Designing a nanobody against a DUF3168 domain-containing protein

The site on this DUF3168 domain-containing protein from Betaproteobacteria posed a problem of mixed chemistry. Its strands and loops placed hydrophobic side chains beside acidic ones, so a binder had to cover greasy surface without stranding carboxylates away from water or polar partners. All structures and binding outcomes here were computed, and none was measured.

Target sequence: MTIGTTVTTALAAVLANSWAVELPPEPTFPAIVFEIDSTPESDWVLGGGYTQHVITVVTFAYTKTELSTYKAAIQTAMEAITGFITEEESGDASFEELPGVYAYFQNFRIRTTT

Starting nanobody (VHH): QVQLQESGGGLVQAGGSLRLSCAASGTISPGERMGWYRQAPGKERELVASISYYGTTRYADSVKGRFTISRDNAKNTVYLQMNSLKPEDTAVYYCAVGFFFSFTSPSLVDYWGQGTQVTVSS

Backbone model:
Amino acid sequence: MTIGTTVTTALAAVLANSWAVELPPEPTFPAIVFEIDSTPESDWVLGGGYTQHVITVVTFAYTKTELSTYKAAIQTAMEAITGFITEEESGDASFEELPGVYAYFQNFRIRTTT
Amino acid sequence: QVQLQESGGGLVQAGGSLRLSCAASGTISPGERMGWYRQAPGKERELVASISYYGTTRYADSVKGRFTISRDNAKNTVYLQMNSLKPEDTAVYYCAVGFFFSFTSPSLVDYWGQGTQVTVSS
């Protein structure tokens, strides 16, 4: 199972309205959108073949209470993925084009073999 | 609240090189990418390149292999090295900051620079 399929499955279990890379046209909320940034690592002392992934997850909701619930559920789901290392930076986000919608980003670091 | 200041534009002959810089006046969230759009007269603004806080790059097909984006997080600055320039690269180049989906949907860009003109003569 690829990291992309694993993350998609994990986030869809938190909220079915989850999307890779871009929001759909005329999106509905609450919603999750995510991207995976992968960097191969070739310089391991004990051998190569690992890939580092930073998964950026952005959650949109109409209330901060709802965001807090999804933030916790997303963290739990990502921590259960084989190769999870840590949550990196996270914080509030906002978009003038989406009035009345709260957003939160979470960056997660995961390492996989190849 | 963040202001973006581009520099490095100008007139150059085809085959030449330019290096654009964009400095942010404030802190850029680690969740956000920095990047470049361009707009030629009479055309829509199009993506050129973007780079994540962690260094992962993306390029428009038209510039792959010729342009290189890089980022200095300590200086809140992004650079665009443009080599092998062609007349069709002539445009106003705009610095942009936003989350990854802002680089497929420019209406969601958080901050725009004022633009810097690049003119490539034959």

Numbering runs sequentially along each chain and follows no antibody scheme. Every replacement was made in the nanobody, and each variant was compared with its parent, the best design up to then.

The first variant combined T104N and L108I in CDR3, where T104 grazed target E22 and L108 rested against target L98. It was predicted to bind worse. N104 only brushed target V21 and E22, and I108 gave up target L98 for a glancing contact with target F95, which may have weakened the hydrophobic fit.

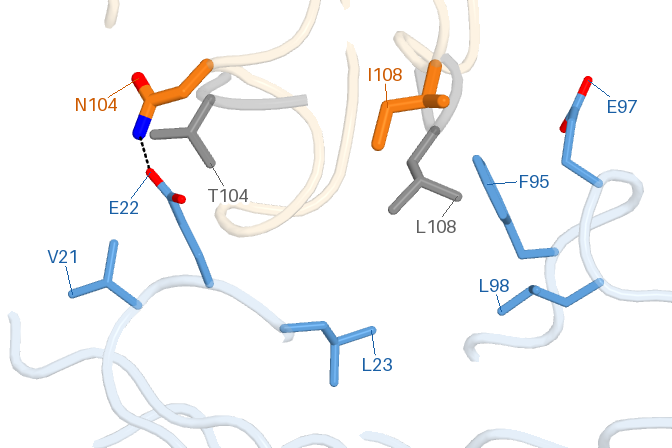
T104N and L108I near target E22, F95 and L98, with old side chains gray, new ones orange and target residues blue. Dashes in these pictures mark polar contacts in a single prediction; the text follows the consensus of the predictions, so the two can differ.

Next came T56D in CDR2 with F100I and F101L in CDR3. T56 lay against target D37, F100 covered target V21, V33, F34, E35 and T56, and F101 met target V33, V58, F60 and F95. A large predicted loss followed, with no reliable binding arrangement. Removing both rings and placing an acid near target D37 were each plausible causes.

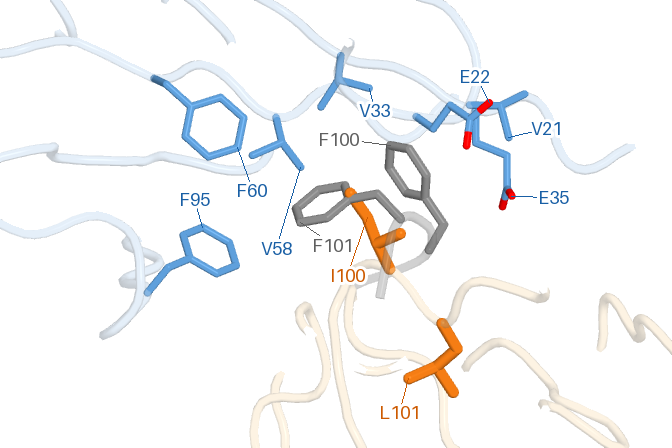
F100I and F101L overlaid on the parent's pose, near target V33, V58 and F60.

F99L and F100L changed that same F100 and its neighbor, which contacted target V58, A93, F95 and F105. The pair was predicted to be deleterious. In a shifted pose, L99 kept only target A93 and F105, L100 moved to target F60, and binder R58 lost its salt bridges. Leucine probably covered this surface less fully than a ring.

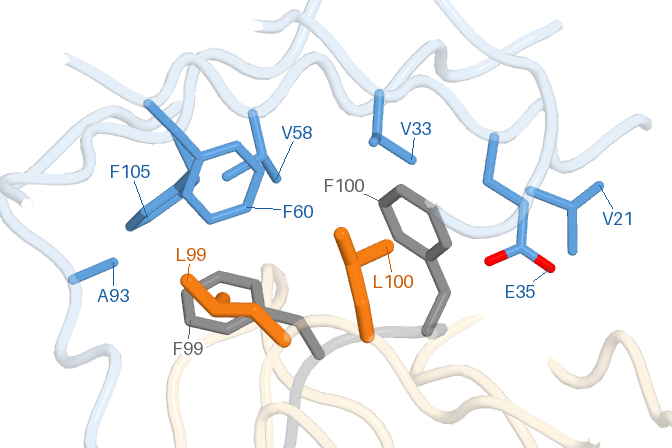
F99L and F100L near target V33, F60, A93 and F105.

Y54R was paired with F101W. In CDR2, Y54 leaned on target V54 and N107 and hydrogen-bonded to target E89 and N107, while F101 occupied the hydrophobic patch around target F60. This variant was predicted to bind far worse and could not be placed confidently. Tryptophan may have been too bulky, though its effect was not isolated.

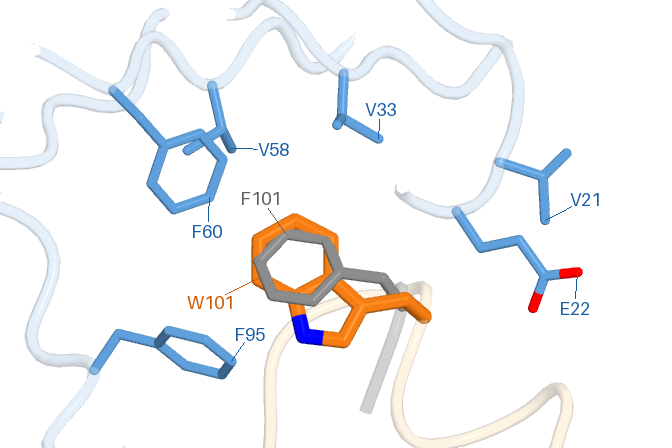
F101W near target V33, V58, F60 and F95.

T56R, F100I and L108T altered the residues lying against target D37, the strand around target V33, and target L98, respectively. The predicted loss was large, and the model found no dependable pose. Reduced hydrophobic coverage could have been responsible.

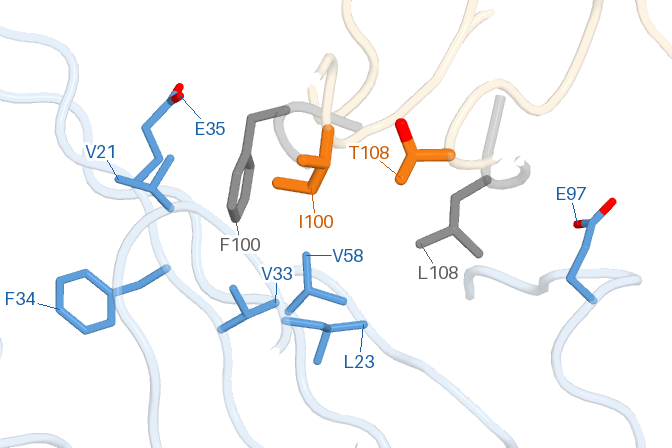
F100I and L108T overlaid on the parent's pose, near target V33, F34 and E97.

Y54R appeared with R58N and S107G. Y54 hydrogen-bonded to target E89 and N107, R58 in CDR2 formed salt bridges with target E35 and D37, and S107 in CDR3 skimmed target E97. Together they were predicted to be deleterious. R54 paired with target E88 but approached the positive target R109, N58 made no stable contact, and binder R33 lost its bridge to target D37. The electrostatic trade was probably unfavorable.

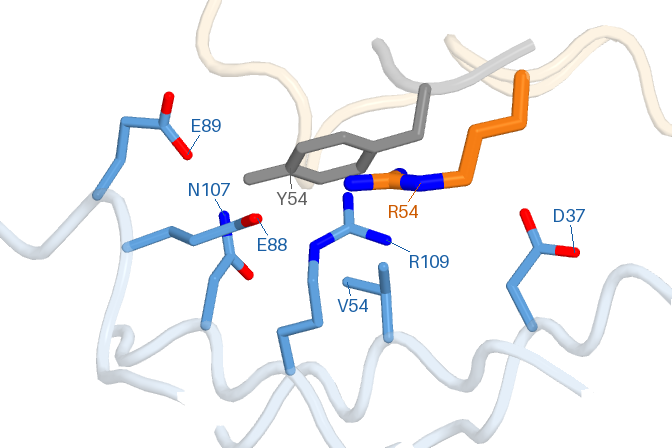
Y54R near target V54, E88, E89 and R109.

Another variant joined Y54R to P30F and G31L in CDR1. Y54 had its hydrogen bonds to target E89 and N107, P30 touched target E89, and G31 lay lightly against target T56, F105 and N107. This was a predicted gain and became the parent. The pose shifted, with F30 on target F105, L31 on target F95 and F105, and R54 against target D37 and V54, though near target R109. Binder S52 and T56 hydrogen-bonded to target D37, and F101 formed a backbone hydrogen bond with target L23. These additions apparently outweighed salt bridges lost by binder R33 and R58.

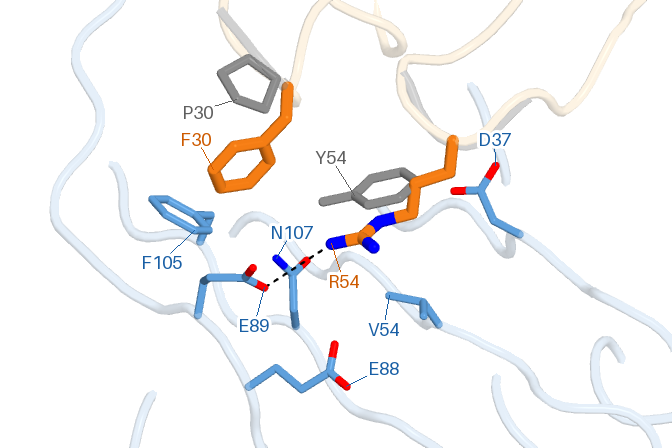
Y54R and P30F near target D37, V54 and F105, with the old binder overlaid on the new pose.

S52R and F100R replaced the CDR2 serine bonded to target D37 and the ring now covering target V21, V33, F34, E35 and V58. The result was predicted to bind far worse, without a credible pose. Nearby acids evidently did not guarantee a good fit for long, charged side chains.

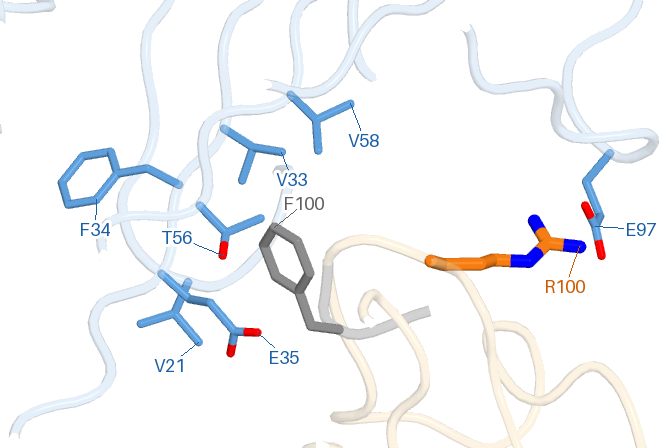
F100R overlaid on the parent's pose, near target V33, E35 and V58.

S52V and F100L put aliphatic residues at those same contacts. They were predicted to be strongly deleterious, and the pose was again uncertain. Valine lacks the hydroxyl for bonding to target D37, and leucine lacks a flat face, so either could have mattered.

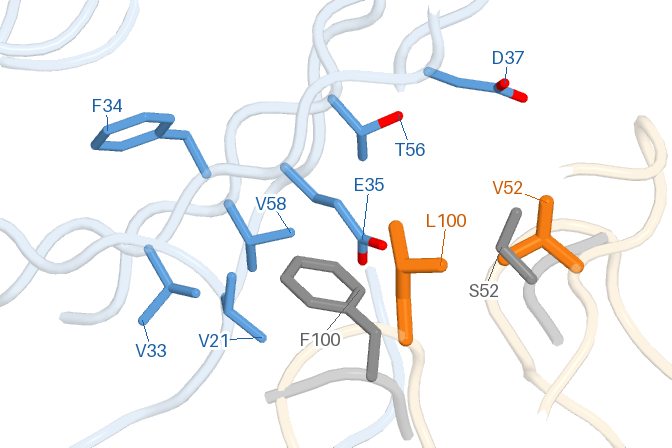
S52V and F100L near target V33, E35 and D37.

F100R was then combined with D110H. F100 covered the strand around target V33, and D110 in CDR3 sat near the like-charged target E97. A predicted loss resulted. In a shifted pose, R100 formed salt bridges with target E35 and D37, and H110 hydrogen-bonded to target E97. However, binder F101 left target L23 and F60, suggesting that the polar gains cost hydrophobic contact.

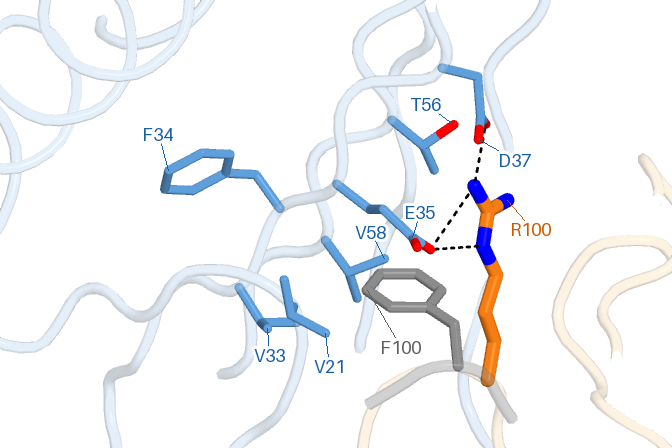
F100R near target V33, E35 and D37.

F99H and D110N changed a ring resting on target F95 and the acid beside target E97. The variant was predicted to bind better, and both replacements were carried forward. H99 stayed on target F95 while hydrogen-bonding to target E97, and N110 lightly touched target E96 and E97. The added bond, relief of charge repulsion, or both probably helped.

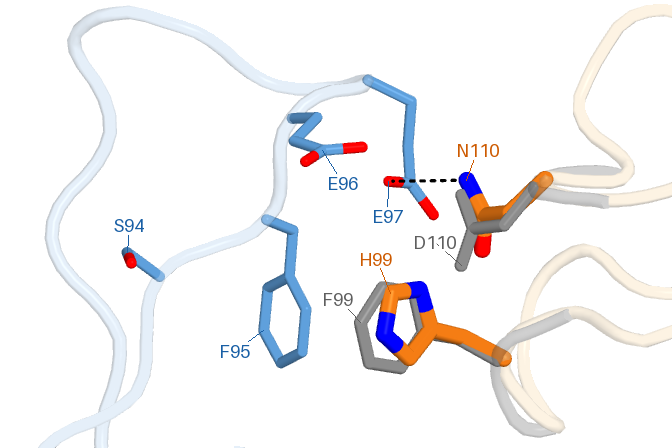
F99H and D110N near target F95, E96 and E97.

L31G and H99Y followed, at a leucine contacting target F95 and F105 and the histidine spanning target F95 and E97. The predicted loss was large. The pose moved, G31 only grazed target F105 and N107, and Y99 lay on target A93, F95 and F105 without bonding to target E97. Its extra packing seemingly could not repay the lost leucine and hydrogen bond.

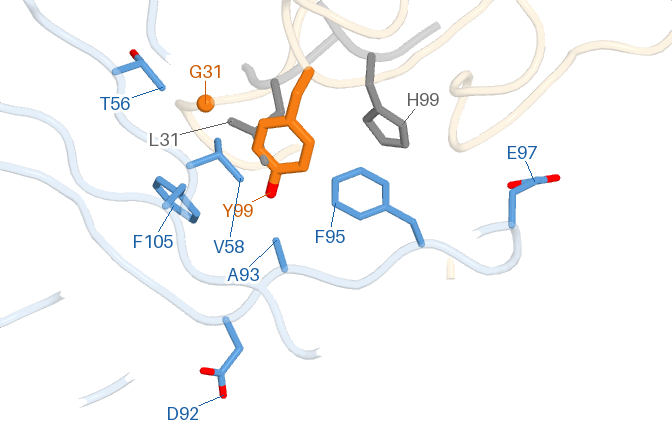
L31G and H99Y near target F95, E97 and F105.

S102F and S107G changed lightly engaged CDR3 serines: S102 brushed target E97, and S107 had no lasting contact. The pair was predicted to be beneficial and entered the parent. F102 nestled against target L23, P27, E97 and L98, and binder L108 reached target P25, although binder R54 lost a salt bridge to target E89. Covering loop surface was the likeliest benefit. G107 made no stable contact but may have influenced loop shape.

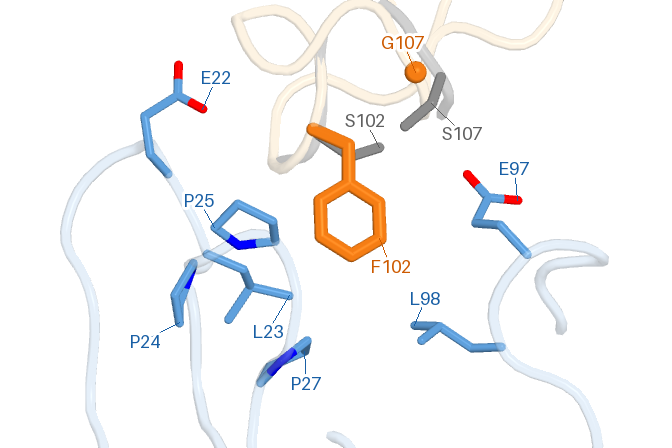
S102F and S107G near target L23, P27, E97 and L98.

L31Y, R54K and R58G came together. L31 contacted target F95, R58 lay on target V21, and R54 had a salt bridge to target D37 and a hydrogen bond to target T56. This combination was predicted to bind worse. Y31 touched target F95 and F105, but K54 kept only packing against target D37 and V54, and G58 lost contact. Lysine perhaps could not reproduce the bonding geometry of arginine's guanidinium.

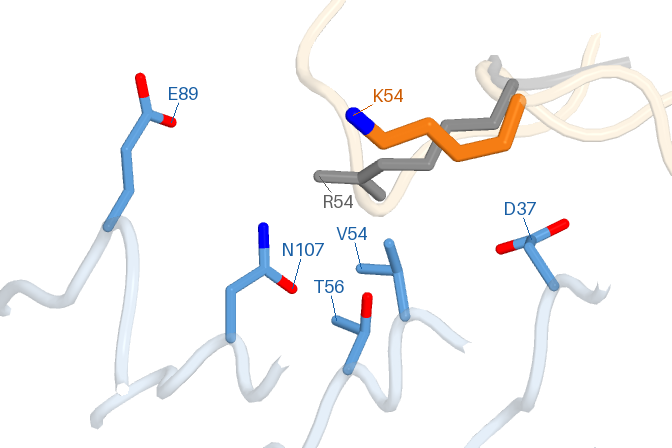
R54K near target D37, V54 and T56.

R33P and R54Y removed a CDR1 salt bridge to target E35 and the arginine bonded to target D37 and T56. They were predicted to be highly deleterious, leaving no trustworthy pose. Both acids lost a positive partner, and proline may also have distorted the backbone.

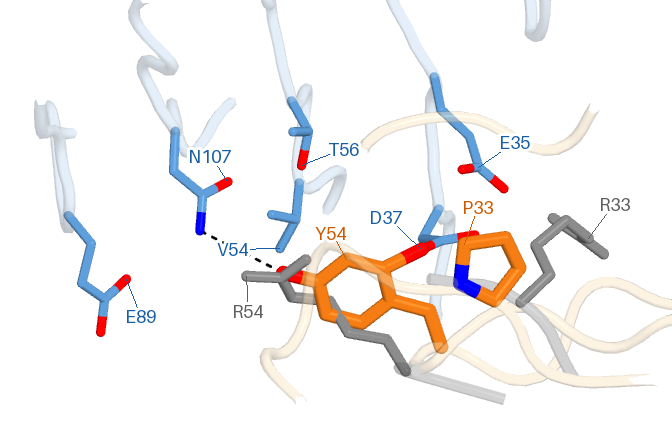
R33P and R54Y near target E35, D37 and T56.

F100L and T104G replaced the ring across target V21, V33, F34, E35 and V58 and a threonine now hydrogen-bonded to target E22. The variant was predicted to bind far worse. L100 retained only target E35, G104 hardly reached target E22, and binder F101 lost its backbone bond to target L23. CDR3 had probably lost support on both strand and loop.

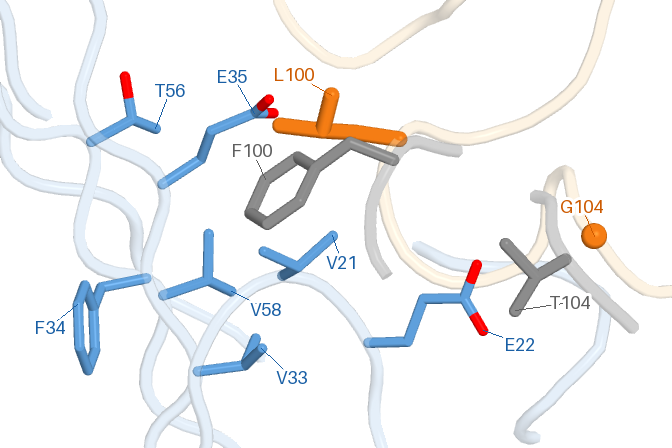
F100L and T104G near target E22, V33 and E35.

The best design carried P30F, G31L, Y54R, F99H, S102F, S107G and D110N. It was predicted to bind far better than the starting nanobody, with a confidently modelled interface.

Final nanobody: QVQLQESGGGLVQAGGSLRLSCAASGTISFLERMGWYRQAPGKERELVASISYRGTTRYADSVKGRFTISRDNAKNTVYLQMNSLKPEDTAVYYCAVGHFFFFTSPGLVNYWGQGTQVTVSS

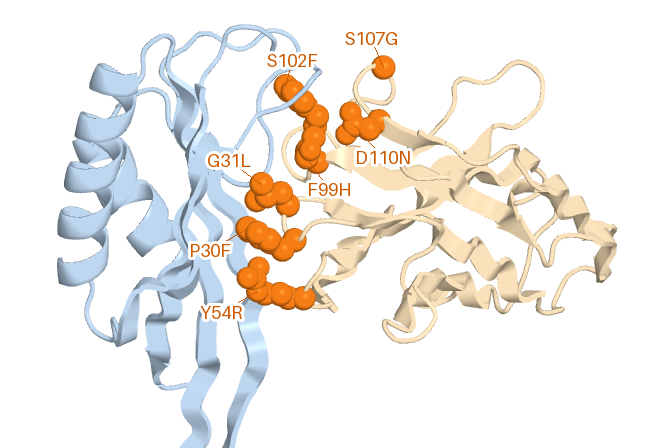
The whole final complex, with the target pale blue, the binder pale orange and side chains differing from the start as orange spheres.

Because replacements always came in groups, individual contributions remained inferences. The predictions favored an aromatic CDR3 core: F100 across target V21, V33, F34, E35 and V58, F101 against target L23, V33, F60 and F95, and F102 among target L23, P27 and L98. Hydrophobic F30 and L31 extended the coverage to target F105 and F95.

For the acids, the predictions favored well-placed hydrogen-bond donors: R33 for target E35, S52, R54 and T56 for target D37, T104 for target E22, and H99 and N110 for target E97. R54 depended on context, appearing in a predicted gain only when introduced with the CDR1 changes. The predictions argued against replacing binder F100 or F101, stripping those donors, keeping an acid beside target E97, and trading hydrophobic coverage for extra positive charge.